Engineer: The target is a Sel1 repeat family protein from Parvularcula, possibly just one domain of it. Target sequence: MSIETRIEEILSAERVPSADEMYRMGIEASTGVEGGGVDLVAAHKWFNLAALQGNEEAMFYRRQITEEMDSRQVAAAQRDAREWLRKHRPAVTPAA
The binder is a nanobody. Starting sequence: EVQLVESGGGLVQAGGSLRLSCVASGITSISSIMAWYRQPPGNERDWVATILVDLAAYADSVKGRFTVSRDNAKNTLYLQMNSLEPEDTATYYCWDNKNKIWGQGTLVTVSS

Co-folded model of the target and the binder:
């Protein structure tokens, strides 16, 4: 089973990855395991999401990789994290 | 100005070992993300290993045989290569992700 297939299965089942799974996804994106290509925007997104769920190691590595990113990359990662949360959180009742 | 200089390459027989060094100058510290790439003769540059602070990832072809490490006090990145094979023959390049620079390369030749 490919990595893409596994990720798609998680999203199709609407399962939220654990903080540890998000942390590992951040490590993989920041080291480029499958192609040697570092994707710091994706890494920052996953570390940010893992940190929001209490993963302290993700907080540390997010800070480290941020020093390697420009402001456009950080803004993109922050937008991607917000969009991910919107898609994977229960809908909230509009202000009533 | 930041410069990376690789060293430690040479001719070695299959099964042998080499340790490559990549020394950075013109900076106070090397990037949190550093990498090794290699370019076999007549081929494109291939990823070998990346280190994020103290965590490393490796290409499948070198996993278990190569180890990347860093010495921040010396601004140096290392690649320990064990159990070398003829297919490891290449020019090895150091990559500093923060500064977006390559070293000049060091040639490794593994004879059978």
How does it sit?

Analyst: Sel1 repeats are short helical repeats, and the nanobody is modelled across helices and a neighbouring loop. I number both chains sequentially as shown, not by an antibody scheme. In CDR1, the binder's Ser31 and Ser32 hydrogen-bond to the target's Glu68 and Gln64 respectively, Ser32's backbone also bonds to Glu68, and Ile33 rests on Glu68. In CDR2, Thr50 bonds to the backbone of the target's Thr31, Ala57 touches Thr31, and Leu52, Val53, Asp54 and Leu55 gather around Tyr61, with Leu55 also reaching Ile27. In CDR3, Asn97 and Lys98 both meet Glu68. Framework residues Tyr37 and Trp47 lean on the glycine-rich loop around Gly36. All of this, binding effects included, is a structure model's presumably reasonable guess, not a measurement.

Engineer: Round one is S32A/I33M/L52A. The old residues are Ser32, bonded to the target's Gln64 and Glu68; Ile33, against Glu68; and Leu52, against Tyr61. Is that something I'd regret ordering, binding-wise?

Analyst: Probably; predicted binding gets much worse, and the starting design stays the parent. The model no longer settles on a placement it trusts, so there are no new contacts to read. Alanine is smaller than leucine and lacks serine's hydroxyl, so lost contact is a plausible cause, but the three mutations can't be separated.

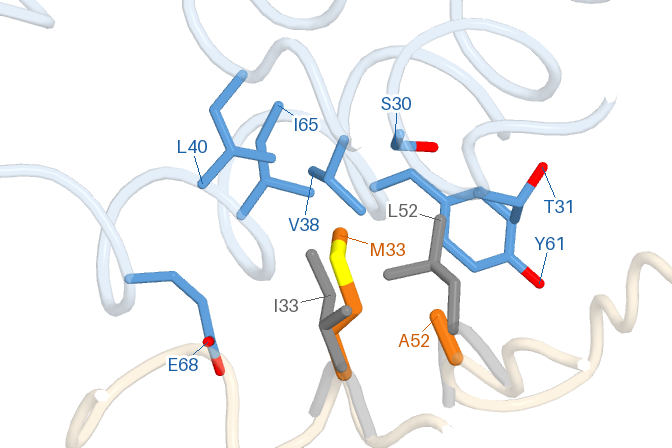
I33M/L52A laid onto the parent's pose, with the old side chains gray, the new ones orange and the target's residues, including Val38, Tyr61 and Glu68, blue. Dashes in these pictures mark polar contacts in a single prediction; the text counts only contacts that most of the models share.

Engineer: Next, L55D alone. The parent's Leu55 sits against the target's Ile27 and Tyr61. What happens to affinity for the target when it is introduced?

Analyst: Affinity is predicted to fall sharply, so the parent stands. No reliable pose remains. This is a single mutation, so the effect belongs to position 55: a charged aspartate is probably a poor partner for the nonpolar surface that leucine was covering.

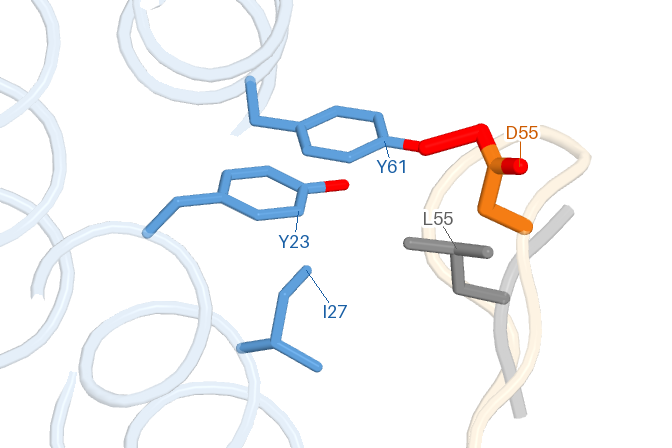
L55D in close-up, with the target's Tyr23, Ile27 and Tyr61.

Engineer: Now CDR3, with N97R/K98N. Asn97 hydrogen-bonds to the target's Glu68, while Lys98 lies along Glu68 and bonds to it through its backbone. Is the variant predicted to be an improvement on the parent?

Analyst: No, a large step backward by prediction, and the parent is kept. The interface is no longer modelled with confidence. The pair moves a positive charge from position 98 to 97, so net charge doesn't explain the loss; where the charge sits may matter.

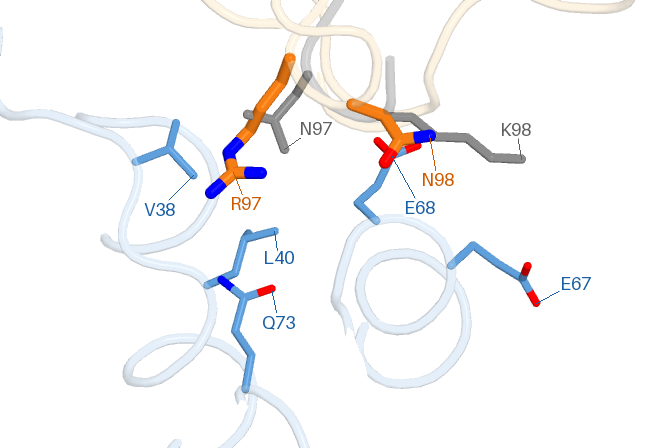
N97R/K98N in close-up, with the target's Val38, Leu40, Glu67, Glu68 and Gln73.

Engineer: S32P/L55Y, then. Ser32 has its bonds to the target's Gln64 and Glu68, and Leu55 covers Ile27 and Tyr61. Where does this land relative to the parent?

Analyst: Above it, by prediction, so S32P/L55Y becomes the new parent. Pro32 now rests against the target's Glu68, Tyr55 keeps Ile27 but not Tyr61, and Ala57 picks up Val33. The contacts don't explain the gain, since hydrogen bonds disappear from the list, and neither mutation can claim the credit.

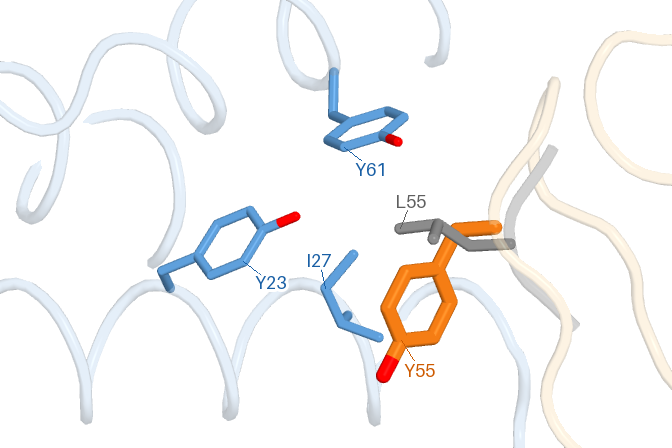
L55Y in close-up, with the target's Tyr23, Ile27 and Tyr61.

Engineer: On that parent, V53K/D54I/A57M. Val53 touches the target's Phe60 and Gln64, Asp54 hydrogen-bonds to Tyr61, and Ala57 meets Thr31 and Val33. How does this change binding?

Analyst: It is predicted to erode binding badly, and the parent is unchanged. The model finds no placement it can stand behind. Isoleucine can't replace aspartate's hydrogen bond to Tyr61, which may contribute, though the lysine and methionine are equally open to blame.

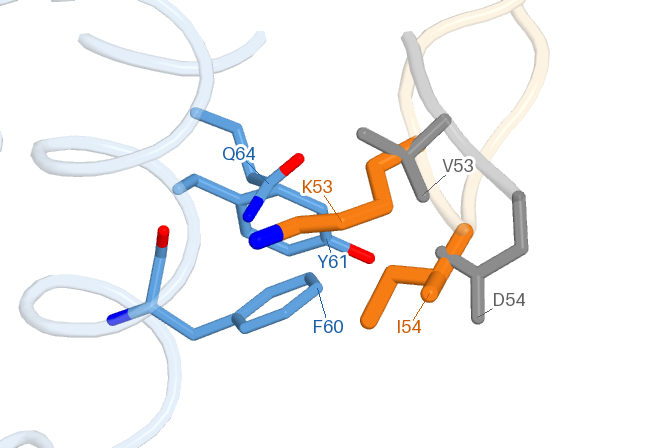
V53K/D54I laid onto the parent's pose, with the target's Phe60, Tyr61 and Gln64.

Engineer: Y55I by itself. The parent's Tyr55 touches only the target's Ile27. Is this expected to keep, gain or lose binding?

Analyst: It is likely to gain binding, so Y55I is carried forward. Ile55 touches both Ile27 and Tyr61 on the target, while Ala57 lets go of Val33. The nonpolar side chain plausibly suits this patch, and here the gain does belong to one mutation.

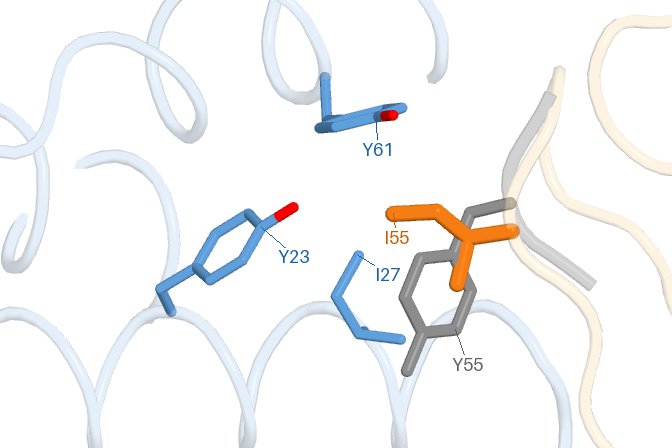
Y55I in close-up, with the target's Tyr23, Ile27 and Tyr61.

Engineer: P32H/I55Y/N99R puts the tyrosine back. Pro32 rests on the target's Gln64 and Glu68, Ile55 covers Ile27 and Tyr61, and Asn99 has no steady contact. Would I regret ordering it?

Analyst: Not by this prediction: binding improves, and the triple mutant becomes the parent. His32 hydrogen-bonds to the target's Gln64 and Glu67, with a backbone bond to Glu68. Tyr55 now touches both Ile27 and Tyr61, and Asn97 gains Val38. Ile33 shifts from Glu68 to Val38, and Leu52 loses Ile65. Arg99 still touches nothing steadily. Histidine's polar ring probably suits this polar, acidic patch, but the round doesn't isolate it.

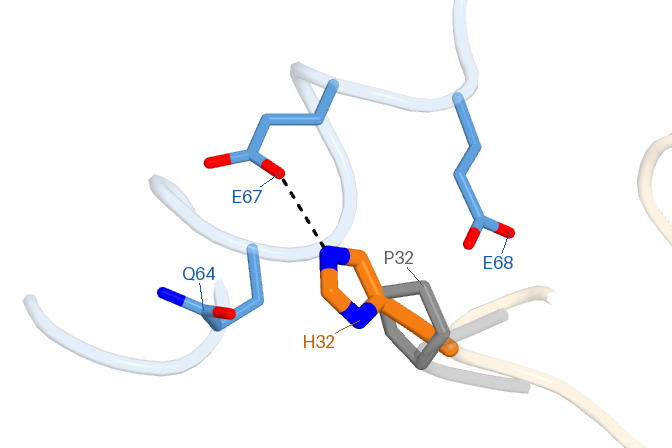
P32H in close-up, with the target's Gln64, Glu67 and Glu68.

Engineer: I33L/T50I/L52E comes next. Ile33 sits on the target's Val38, Thr50 bonds to the backbone of Thr31 and also packs there, and Leu52 covers Tyr61. What happens to predicted affinity?

Analyst: It falls a long way, and the parent holds. No dependable pose survives. Isoleucine's side chain can't make threonine's hydrogen bond to Thr31, a likely cost, but the other two changes may matter as much.

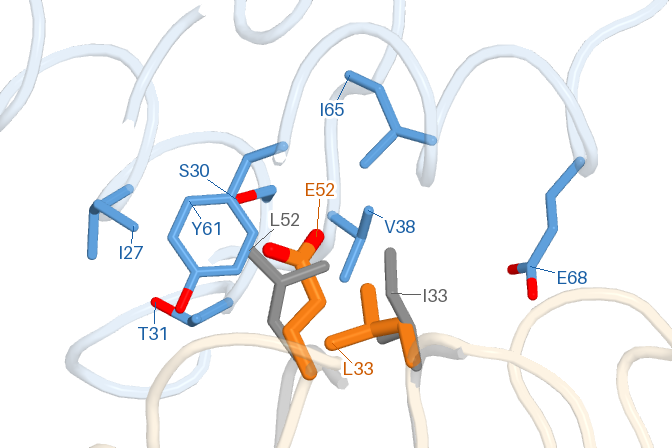
I33L/L52E laid onto the parent's pose, with target residues including Ile27, Val38, Tyr61 and Glu68.

Engineer: And I33M/K98Y? Ile33 is on the target's Val38 and Lys98 lies against Glu68. Does the model call it an improvement on the parent?

Analyst: No, it predicts a large step backward, so the parent remains. Again the binder has no trusted placement. Tyrosine gives up the positive charge that lysine holds beside the acidic Glu68, which may hurt; the methionine's share is unknown.

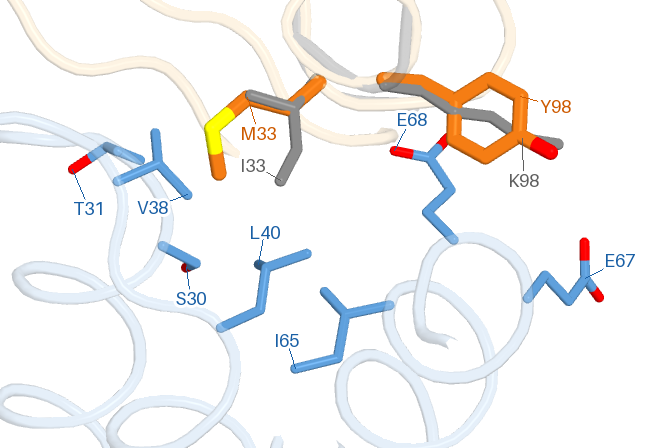
I33M/K98Y laid onto the parent's pose, with target residues including Val38, Leu40, Glu67 and Glu68.

Engineer: A gentler pair, L52V/K98Q. Leu52 touches the target's Tyr61 and Lys98 touches Glu68. Where does it land?

Analyst: Below the parent, by prediction, though not drastically, so it isn't adopted. Val52 touches the target's Ser30, Thr31 and Tyr61, Gln98 stays on Glu68, and Val53 adds Tyr61. The contact list actually grows, so it doesn't account for the loss. Glutamine's lack of charge opposite Glu68 is one possible reason.

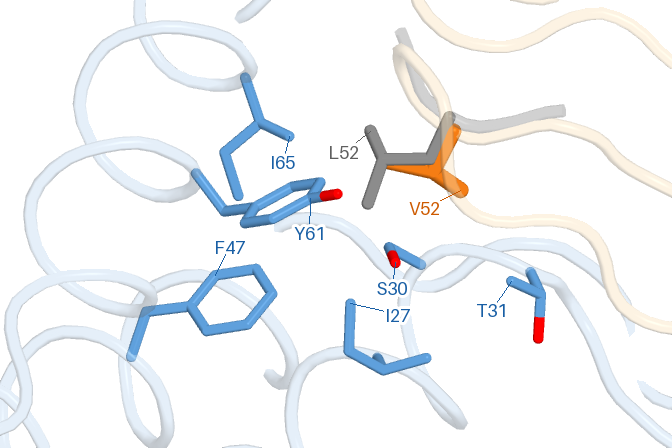
L52V in close-up, with target residues including Ser30, Thr31, Phe47 and Tyr61.

Engineer: V53L/Y55F looks conservative too. Val53 meets the target's Phe60 and Gln64, and Tyr55 meets Ile27 and Tyr61. In brief, what does it do to binding?

Analyst: It is predicted to erode binding heavily, and the parent stays. Leu53 adds Tyr61 to its contacts and Phe55 keeps both of its own. Ile33 returns to Glu68, bonding through its backbone, and Leu52 regains Ile65. But Asp54 loses its hydrogen bond to the target's Tyr61, and Asn97 loses Val38. The missing Asp54 bond may be part of the cost; which mutation causes it is unclear.

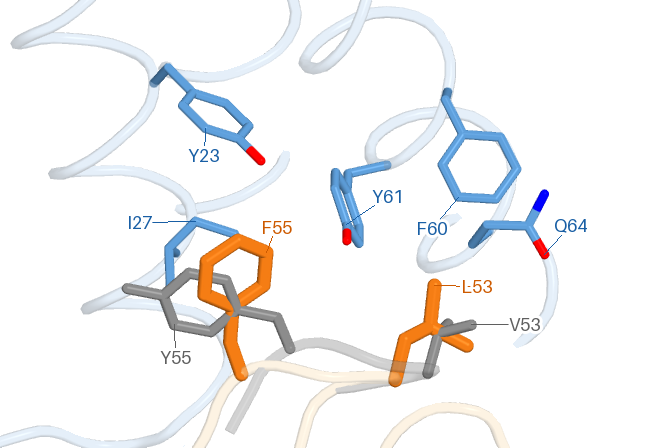
V53L/Y55F in close-up, with the target's Tyr23, Ile27, Phe60, Tyr61 and Gln64.

Engineer: S31R/T50A/D54N. In this parent Ser31 only grazes the target's Glu68, Thr50 bonds to the Thr31 backbone, and Asp54 bonds to Tyr61. Is binding expected to be kept, gained or lost?

Analyst: Lost, most likely, and by a wide margin; the parent is retained. The model can't place this variant convincingly. Alanine has no hydroxyl to bond with Thr31, a plausible contributor, but the arginine and asparagine changed alongside it.

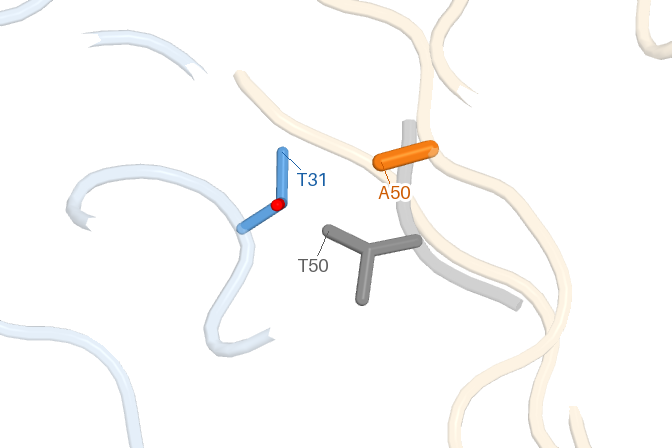
T50A in close-up, with the target's Thr31.

Engineer: Would I regret I33F/A57E? Ile33 touches the target's Val38, and Ala57 touches Thr31.

Analyst: Probably; predicted binding is far worse, and the parent stands. There is no credible pose to describe. Both new side chains are larger than the old ones, so crowding is possible, but the round doesn't say at which position.

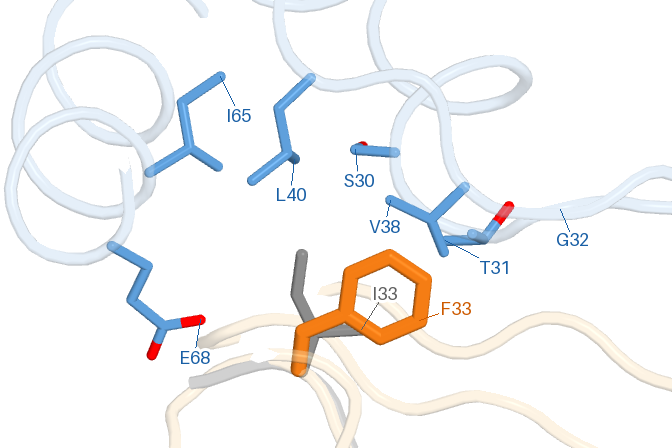
I33F laid onto the parent's pose, with target residues including Thr31, Val38, Leu40 and Glu68.

Engineer: What happens to affinity with L52S/V53E/Y55P? Leu52 is on the target's Tyr61, Val53 on Phe60 and Gln64, and Tyr55 on Ile27 and Tyr61.

Analyst: It is predicted to drop severely, so nothing is carried forward. The binder is modelled in a different place: Ser52 hydrogen-bonds to the target's Arg62, Glu53 forms a salt bridge with it, and Pro55 touches Ala81, Arg82 and Leu85. The attraction between Glu53 and Arg62 may help draw it away.

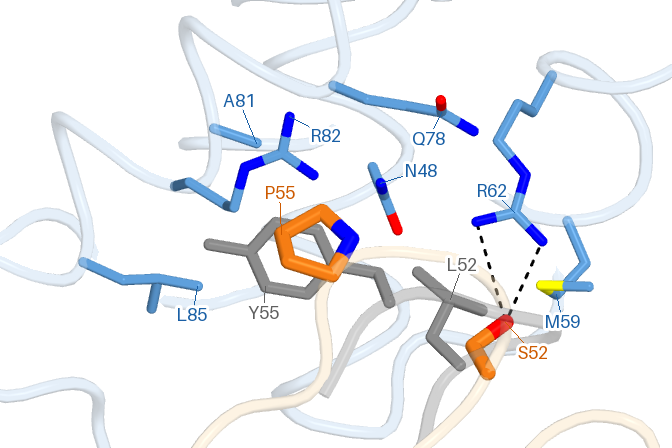
L52S/Y55P, with the old binder laid onto the new pose and target residues including Arg62, Ala81, Arg82 and Leu85.

Engineer: Y55P/N97Y keeps the rest of CDR2 intact. Tyr55 covers the target's Ile27 and Tyr61, and Asn97 touches Val38. Is it a predicted improvement?

Analyst: No, a large step backward in the prediction, and the parent stays. Pro55 still touches Ile27 and Tyr61, and Tyr97 reaches Val38 and Leu40. His32 adds Glu67, and Leu52 adds Phe47 and Ile65. Against that, Val53 loses Phe60 and Asp54 loses its hydrogen bond to the target's Tyr61. That lost bond may matter, but the contacts give no full explanation.

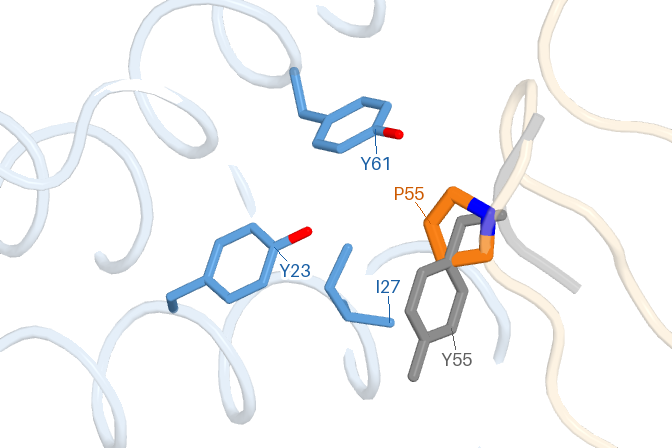
Y55P in close-up, with the target's Tyr23, Ile27 and Tyr61.

Engineer: S31G alone. Ser31 just brushes the target's Glu68. Where does that put it?

Analyst: Roughly on par with the parent, by prediction, so the parent is kept. Gly31 still brushes Glu68, and Val53 picks up Tyr61. With so little contact from serine here, losing its side chain plausibly costs little.

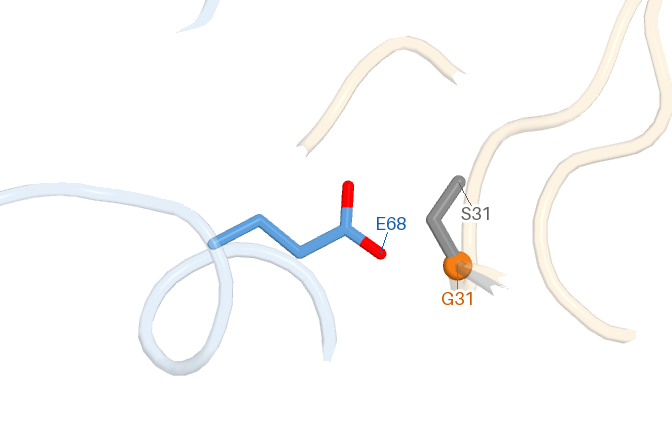
S31G in close-up, with the target's Glu68.

Engineer: D54M/Y55P. Asp54 hydrogen-bonds to the target's Tyr61, and Tyr55 covers Ile27 and Tyr61. How does this change binding, briefly?

Analyst: The prediction is a heavy loss, and the parent is unchanged. The pose is no longer trustworthy. Methionine's nonpolar side chain is a poor substitute for aspartate's hydrogen bond, a likely factor, though the proline changed too.

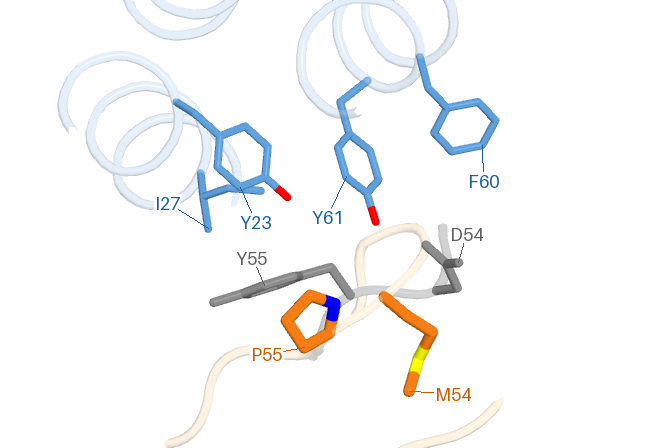
D54M/Y55P laid onto the parent's pose, with the target's Tyr23, Ile27, Phe60 and Tyr61.

Engineer: So which design finishes on top?

Analyst: The P32H/I55Y/N99R variant, which differs from the start by S32H/L55Y/N99R. It is predicted to be far better than the start, with moderate confidence in its interface. Final sequence: EVQLVESGGGLVQAGGSLRLSCVASGITSISHIMAWYRQPPGNERDWVATILVDYAAYADSVKGRFTVSRDNAKNTLYLQMNSLEPEDTATYYCWDNKRKIWGQGTLVTVSS

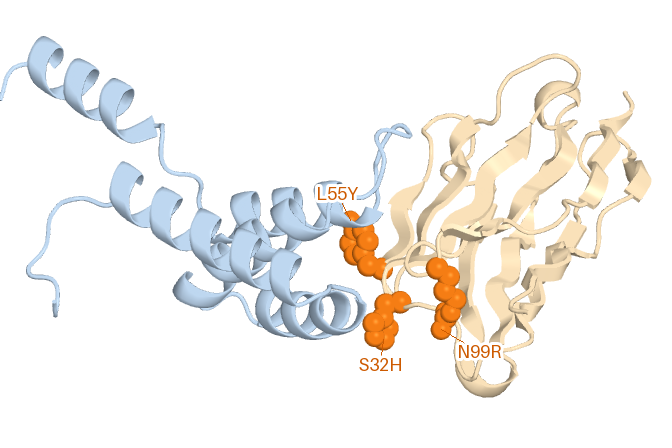
The whole final complex, with the target pale blue, the binder pale orange and the side chains that differ from the start shown as orange spheres.

Engineer: What does this target want from a binder?

Analyst: The predictions favor a nonpolar or aromatic side chain at position 55, over the target's Ile27 and Tyr61. Leucine, isoleucine and tyrosine all serve, while aspartate alone is badly damaging. Proline appears only in failed combinations, as does phenylalanine, so neither is judged on its own.

At position 32, a polar side chain that can hydrogen-bond near Gln64, Glu67 and Glu68 looks best. Histidine is in the top design, although proline also appears in an improved one.

Keep Asp54 for Tyr61 and Thr50 for the Thr31 backbone; every replacement tried fails, always in company. The same caution covers nonpolar Ile33, Leu52 and Val53 and small Ala57: no substitution there improves the prediction, but none is tested alone. In CDR3, the predictions favor keeping Asn97, and Lys98 with its positive charge beside Glu68.

Position 31 tolerates serine or glycine. Arg99 has no steady contact, so its value is unresolved. Above all, avoid putting a negative charge on the nonpolar patch at 55, and be wary of changing several CDR2 contacts at once.